User: How does a small protein grip exposed β-strands where lysines and arginines are mixed in with hydrophobic side chains? My target is archaeal small ribosomal subunit protein uS10, and I have a 93-residue minibinder.

Target sequence: MSKARIRLESQNCADLDAVCNQIRDIAVRAGVELKGPVPLPTKKLRISTRKTPCGDGSDTYEKWEMRIHKRLIEITADDRIMREVMRIRIPDSVHVEMTLG

Starting binder: SLEEDIAEANREAAKELRENGEEGIVVTATIEEEPDGDEDGPVYDSALKGYSELQVQALASAIRMIVAKQDEDIRRFGDKIADMIIEEWRKNQ

The predicted pose of the binder on its target:
Amino acid sequence: MSKARIRLESQNCADLDAVCNQIRDIAVRAGVELKGPVPLPTKKLRISTRKTPCGDGSDTYEKWEMRIHKRLIEITADDRIMREVMRIRIPDSVHVEMTLG
Amino acid sequence: SLEEDIAEANREAAKELRENGEEGIVVTATIEEEPDGDEDGPVYDSALKGYSELQVQALASAIRMIVAKQDEDIRRFGDKIADMIIEEWRKNQ
């Protein structure tokens, strides 16, 4: 039987977990085994800015962070389950990639 | 540490701008992986007070240039931070 590996990525943990829960619900209703969601390492982009003065006399600086949270799910990939997974409404904040193998 | 090295590089570049009588913005970025945590979303601690529109656009452009050289995950999400910075600055004008 084939398995589907579903990789989910998002800046928003709540949106990410909500999609993972929908996939889990599908697996439970279909009675199939689901492995995961496995929390993969979070990728973090840090941006530091330092602005030199323009009339104010001192530097200002700011820090920005972007975190990309990642999950991996493995689920039995029969046609019915895959159709249900493909019908999930994915928020714009979440990126989903699926591979079969 | 990497954070200390970045802070020093930022300070050195800003010092060079001041010594030349130039106005500018120094932007540095790091990319790292860490175990998953509960924190989400972009984190910022100011509304870019004192930035002109030109300076905010230059910052956004620098961020896009940094992001464009990265892996697909950073590129996919990173363009949003440049847009968000511009929008946040506009809300506080």

Model: It has to satisfy backbone hydrogen bonds, complement the charges and cover the nonpolar patches. Here, the binder's first strand pairs with the target strand running from Thr42 to Thr52. A long binder loop follows, and the second and third helices cover target residues including Ile47, Trp64 and Met66. All structures and effects on binding discussed here are computed, with nothing measured at the bench.

User: Each trial builds on the best design so far, the parent sequence. What does Glu32Asp/Arg76Glu do?

Model: It is predicted to impair binding. Binder Glu32, on the pairing strand, forms salt bridges with target Lys44 and Arg46, while Arg76, on the third helix, pairs with target Glu9 and Glu97. The variant has no reliable placement. A shortened acid and a reversed charge could each be responsible.

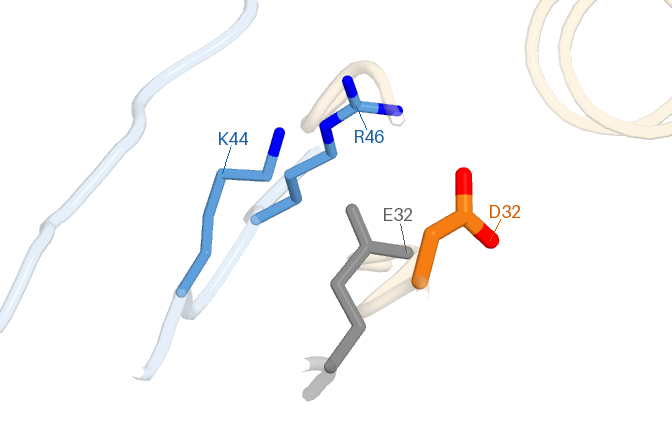
Glu32Asp is overlaid on the parent pose near target Lys44 and Arg46, with the old side chain gray, the new one orange and target residues blue. Dashes in these pictures mark polar contacts in a single prediction; the text goes by what most predictions agree on, which may be fewer bonds.

User: What about Asp36His/Lys80Arg?

Model: This is a predicted loss. In the binder loop, Asp36 hydrogen-bonds to target Thr42 and His69 and pairs with target Arg71. Binder Lys80, on the third helix, only grazes target Asp92 and Ser93. Histidine may fit poorly, but the variant's docking is uncertain and neither mutation is isolated.

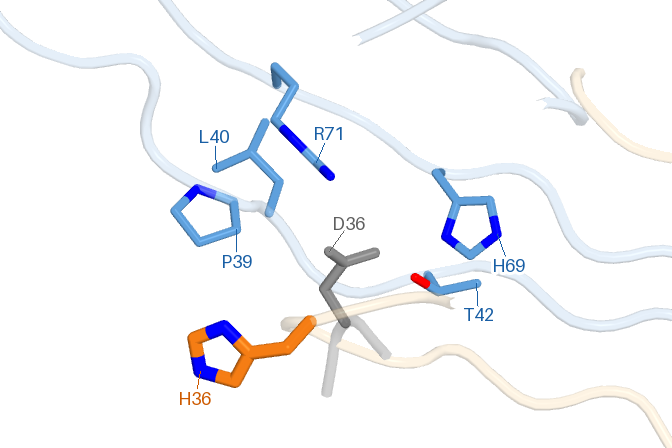
Asp36His is overlaid on the parent pose beside target Thr42, His69 and Arg71.

User: And Glu34Leu/Pro42Ser?

Model: The variant is expected to be a weaker binder. The binder strand's Glu34 forms salt bridges with target Lys44 and Arg67, and its loop residue Pro42 makes little contact. No dependable pose emerges. Leucine removes a complementary charge and serine may loosen the loop, so either could contribute.

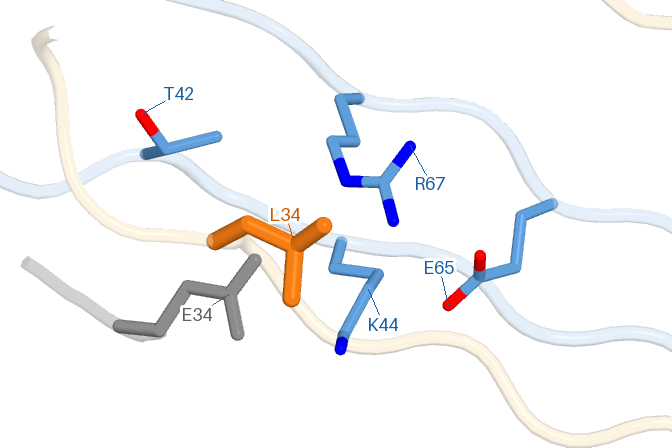
Glu34Leu is overlaid on the parent pose near target Thr42, Lys44 and Arg67.

User: How does Leu17Phe fare?

Model: It gives a large predicted gain and becomes the parent sequence. Leu17, in the binder's first helix, rests against target Thr52, whereas phenylalanine has no persistent target contact. Elsewhere, binder Tyr51 gains packing on target Glu62, and binder Arg11 no longer sits near the like-charged target Arg50, though the helix also loses some packing. Direct contacts don't explain the gain; the ring may change how the helix settles within the binder.

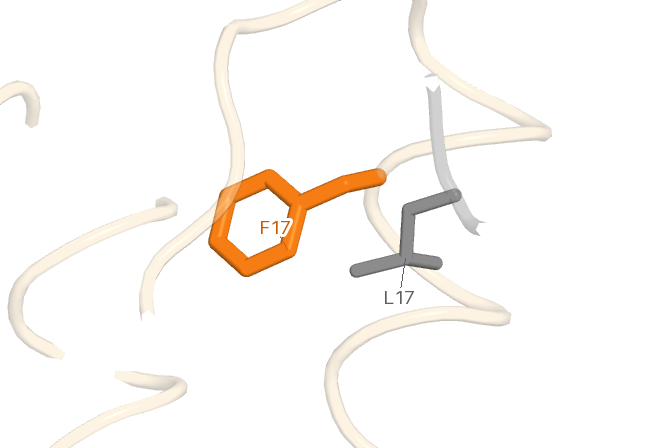
Leu17Phe is shown in the new pose, with no target residue close enough to draw.

User: What happens with Ile25Glu/Glu39Gln?

Model: It is predicted to destabilize the complex severely. Ile25, on the binder strand, only brushes the target, while Glu39 in the binder loop pairs with target Arg67. The variant cannot be placed with confidence. A charge at position 25 might disturb the binder's own packing, and glutamine cannot preserve the salt bridge.

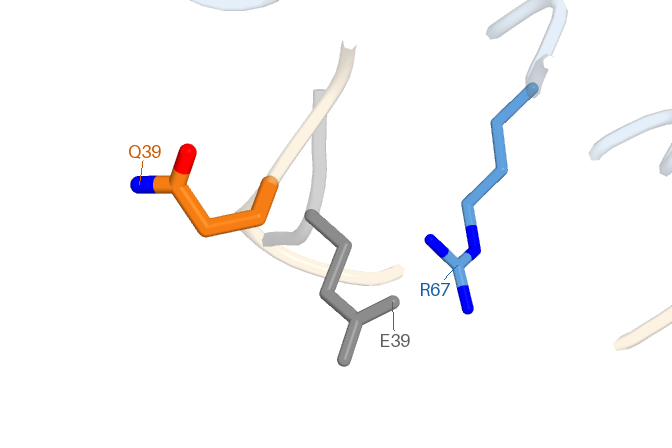
Glu39Gln is shown with target Arg67.

User: And Ile31Met/Asp40Ser?

Model: The predicted loss is large. Binder Ile31 lies on the strand against target Lys43 and Leu45, and loop residue Asp40 hydrogen-bonds to the backbone of target Cys13. The new contacts are unresolved. Losing a β-branched residue, which favors strands, is one possible cause, but the loop mutation cannot be excluded.

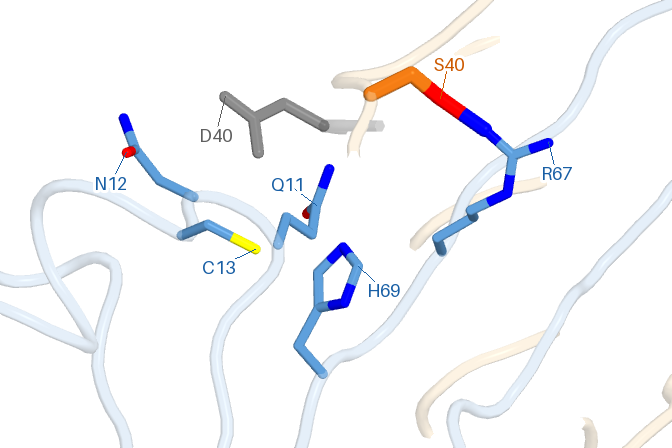
Asp40Ser is shown near target Gln11, Asn12 and Cys13.

User: What does Asp40Pro/Phe77Val do?

Model: It is predicted to be very damaging. Phe77, on the binder's third helix, spreads across target Glu9, Ser10, Gln11, Met66 and Ile68. Valine probably cannot cover that surface, while proline removes the side chain that bonds to target Cys13 and restricts the loop. Without a trustworthy pose, both explanations remain open.

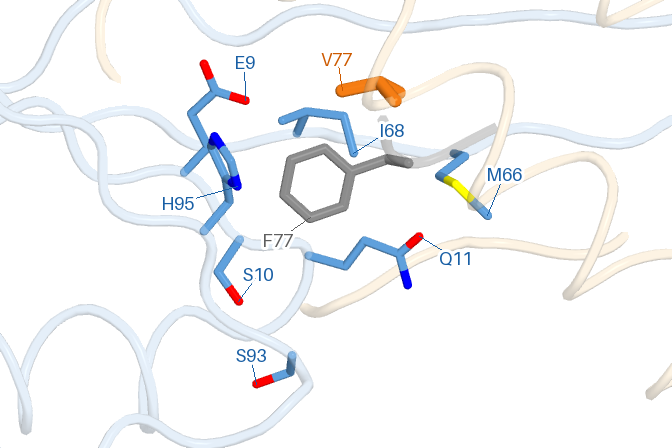
Phe77Val is shown among target Glu9, Ser10, Gln11, Met66 and Ile68.

User: How about Arg76Lys?

Model: This mutation is predicted to impair binding. Binder Arg76 bridges target Glu9 and Glu97 and both hydrogen-bonds to and lies against target His95. Lysine holds no stable target contact, despite some added packing elsewhere along the helix. Positive charge alone seems insufficient: arginine's broad, flat guanidinium can engage several partners at once.

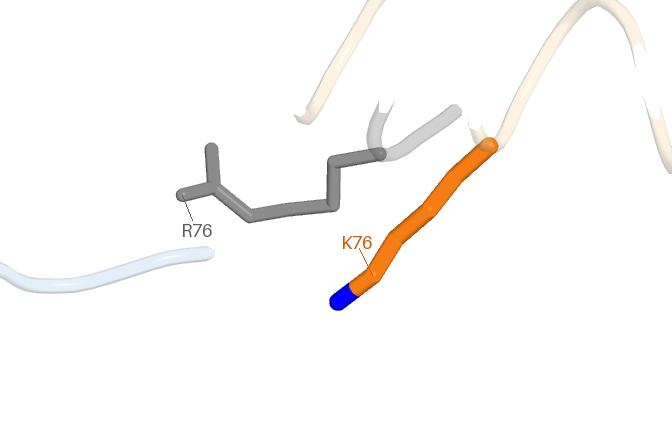
Arg76Lys is shown in the new pose, with no target residue near enough to draw.

User: What comes of Thr30Glu/Ile81Met?

Model: The pair is predicted to improve binding, and both join Phe17 in the parent sequence. On the binder strand, Glu30 keeps threonine's backbone hydrogen bond to target Arg46 and adds a salt bridge to it. On the third helix, Ile81 only skims target Ile47, whereas methionine reaches target Leu45, Ile47, Trp64, Glu65 and Met66. Charge pairing and fuller packing could both help. Binder Asp40 loses its bond to target Cys13, and binder Glu34 its bridge to target Arg67, so those contacts appear dispensable.

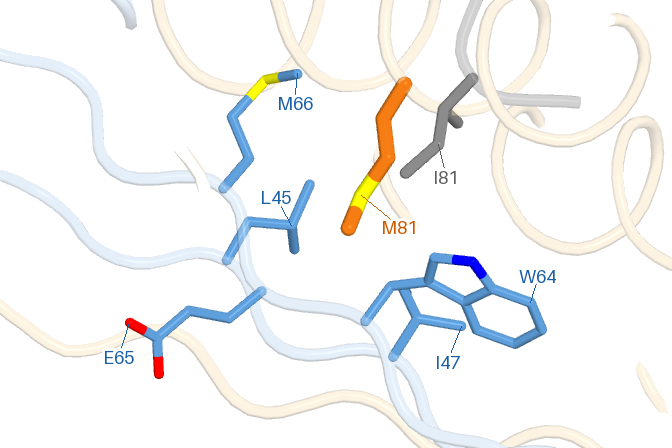
Ile81Met is shown with target Leu45, Ile47, Trp64, Glu65 and Met66.

User: And Gly24Leu?

Model: A large loss is predicted. This position at the start of the binder strand keeps its backbone hydrogen bond to target Thr52. Further along, however, binder Val26 loses its hydrogen bond to target Thr49 and its packing on target Thr52, and binder Thr28 loses packing on target Ser48. Glycine's small size or backbone freedom probably lets the strand seat closely.

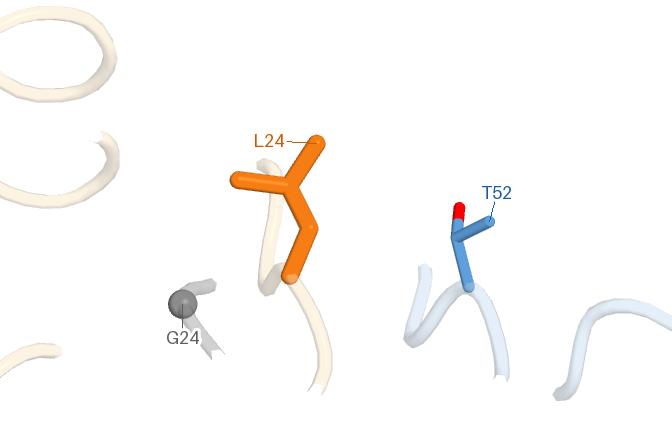
Gly24Leu is shown beside target Thr52.

User: What is the effect of Thr28Asn?

Model: It is predicted to be tolerated, with no clear change, so the parent sequence stays. Both residues pair through the binder strand's backbone with target Ser48, although only threonine also packs against it. The backbone bond seems to matter more here than the side-chain contact.

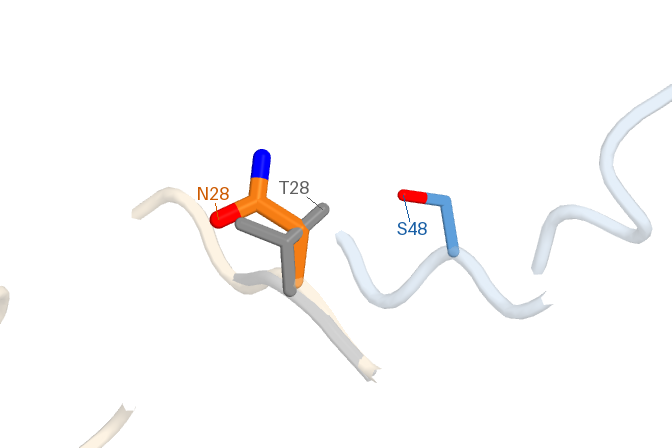
Thr28Asn is shown beside target Ser48.

User: And of Asp36Asn?

Model: Predicted binding is about the same, and the mutation is not carried forward. The loop aspartate's contacts with target Pro39, Thr42, His69 and Arg71 fall away. Meanwhile, binder Gly37 gains a backbone hydrogen bond to target Thr42, and binder Glu32 pairs with target Lys44, perhaps compensating. Lost charge alone is therefore an unlikely explanation for the Asp36His/Lys80Arg result.

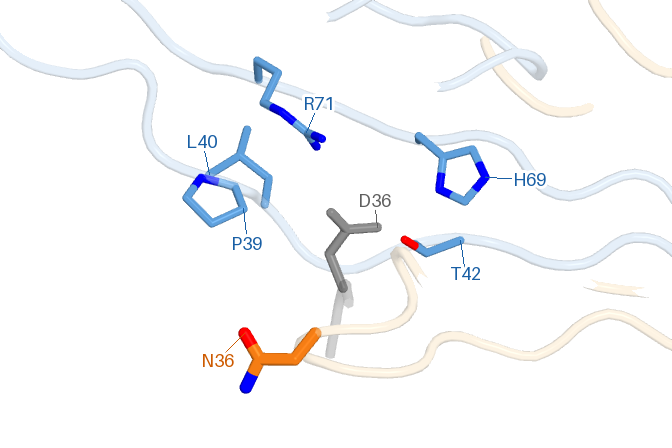
Asp36Asn is shown with target Pro39, Thr42, His69 and Arg71.

User: How does Ile63Glu/Ile74Glu fare?

Model: It is expected to be a much weaker binder. Ile63, on the binder's second helix, touches target Ile47, and Ile74, on the third, lies against target Lys43. No convincing arrangement is found for the variant. Burying carboxylates costs hydration, which likely outweighs any attraction to this basic target, although the two positions cannot be judged separately.

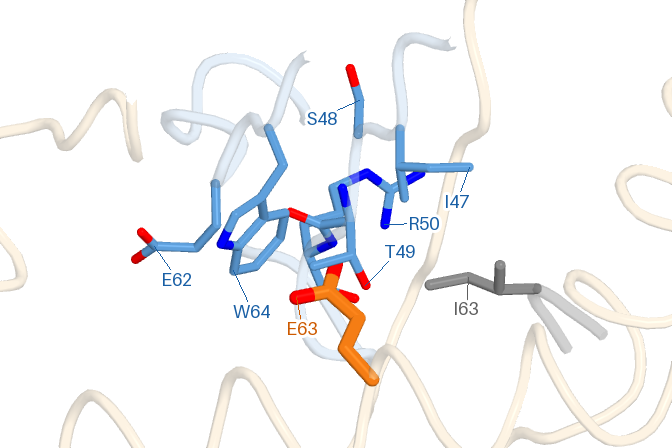
Ile63Glu is overlaid on the parent pose near target Ile47, Thr49 and Trp64.

User: What about Leu48Glu?

Model: It is predicted to destabilize the complex. In the binder loop, leucine rests on target Glu62, while glutamate contacts target Trp64 instead. Polar contacts appear elsewhere, but binder Val26 and Thr28 lose some of their hold on the target strand. Repulsion from target Glu62 may shift the loop and disturb that pairing.

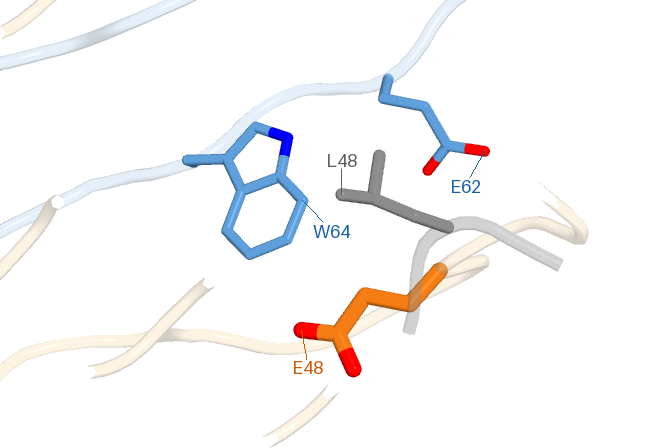
Leu48Glu is shown in the new pose with target Glu62 and Trp64.

User: What does Met81Tyr do?

Model: It is predicted to be roughly neutral, and the parent sequence keeps methionine. From the binder's third helix, tyrosine still covers target Trp64, Glu65 and Met66. It gives up target Leu45 and Ile47 but hydrogen-bonds to the backbone of target Glu65. This patch apparently accepts more than one large, mostly nonpolar side chain.

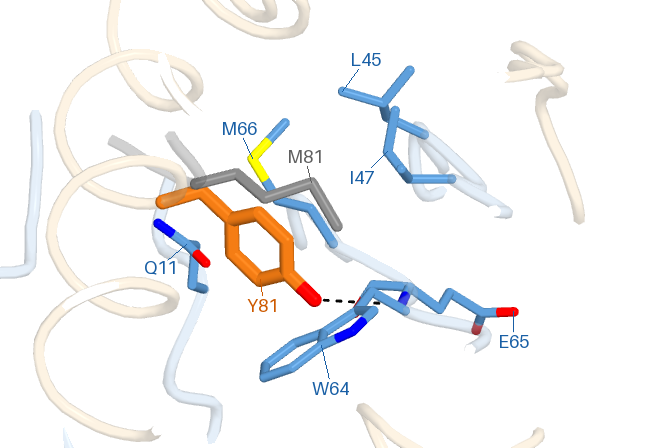
Met81Tyr is shown with target Leu45, Ile47, Trp64, Glu65 and Met66.

User: And Ile85Phe?

Model: That is a predicted loss. Ile85, further along the same binder helix, touches target Trp64; phenylalanine keeps that contact and adds target Ile47. Binder Glu39 also gains polar contacts, so the contacts don't account for the result. The larger ring might strain nearby packing.

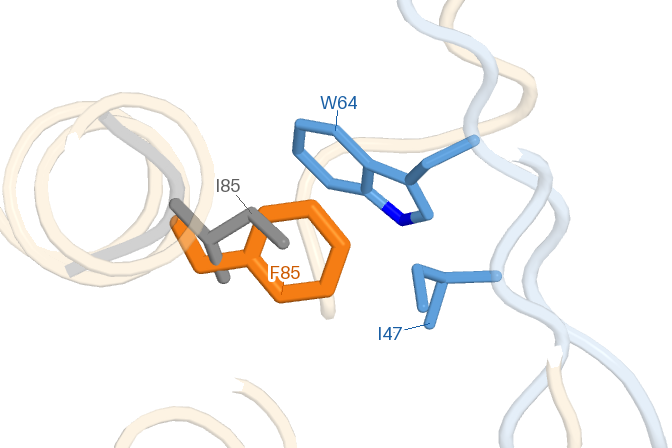
Ile85Phe is shown with target Ile47 and Trp64.

User: Which design ranks highest overall?

Model: The Leu17Phe/Thr30Glu/Ile81Met variant, which has a confidently modelled interface and is expected to be a much stronger binder than the start.

Its sequence: SLEEDIAEANREAAKEFRENGEEGIVVTAEIEEEPDGDEDGPVYDSALKGYSELQVQALASAIRMIVAKQDEDIRRFGDKMADMIIEEWRKNQ

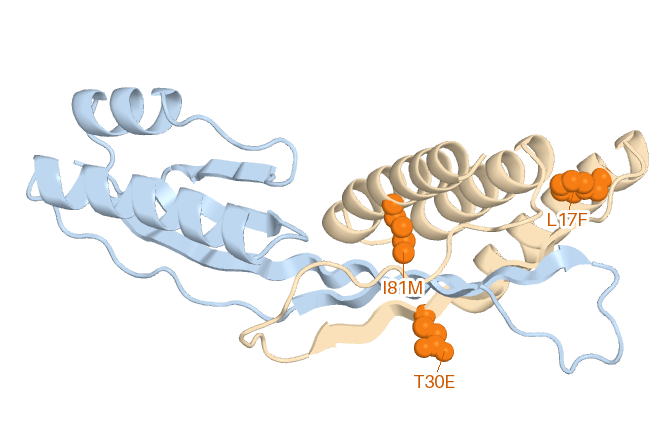
The whole complex shows the target in pale blue and the binder in pale orange, with Leu17Phe/Thr30Glu/Ile81Met as orange spheres.

User: So what does this target want from a binder?

Model: The predictions favor a binder strand, from Gly24 to Glu34, paired closely with the target's backbone. They prefer glycine to leucine at position 24, while position 28 accepts threonine or asparagine. In the best design, binder Glu30, Glu32 and Glu34 face target Arg46 and Lys44, though none is varied alone.

Beside the strand, they favor nonpolar cover for target Leu45, Ile47, Trp64, Met66 and Ile68. The binder supplies Ile31, Ile63, Phe77 and Ile85, with methionine or tyrosine at 81. Arginine is preferred at binder position 76, facing target Glu9, His95 and Glu97, and phenylalanine at 17, apparently for an indirect reason. Binder loop position 36 can be aspartate or asparagine.

The predictions argue against lysine at binder position 76, phenylalanine at 85, and acids in place of hydrophobic residues, most clearly at 48 and possibly at 25, 63 and 74. Even on this basic target, they favor negative charge where it meets a specific positive partner and leaves the nonpolar packing intact.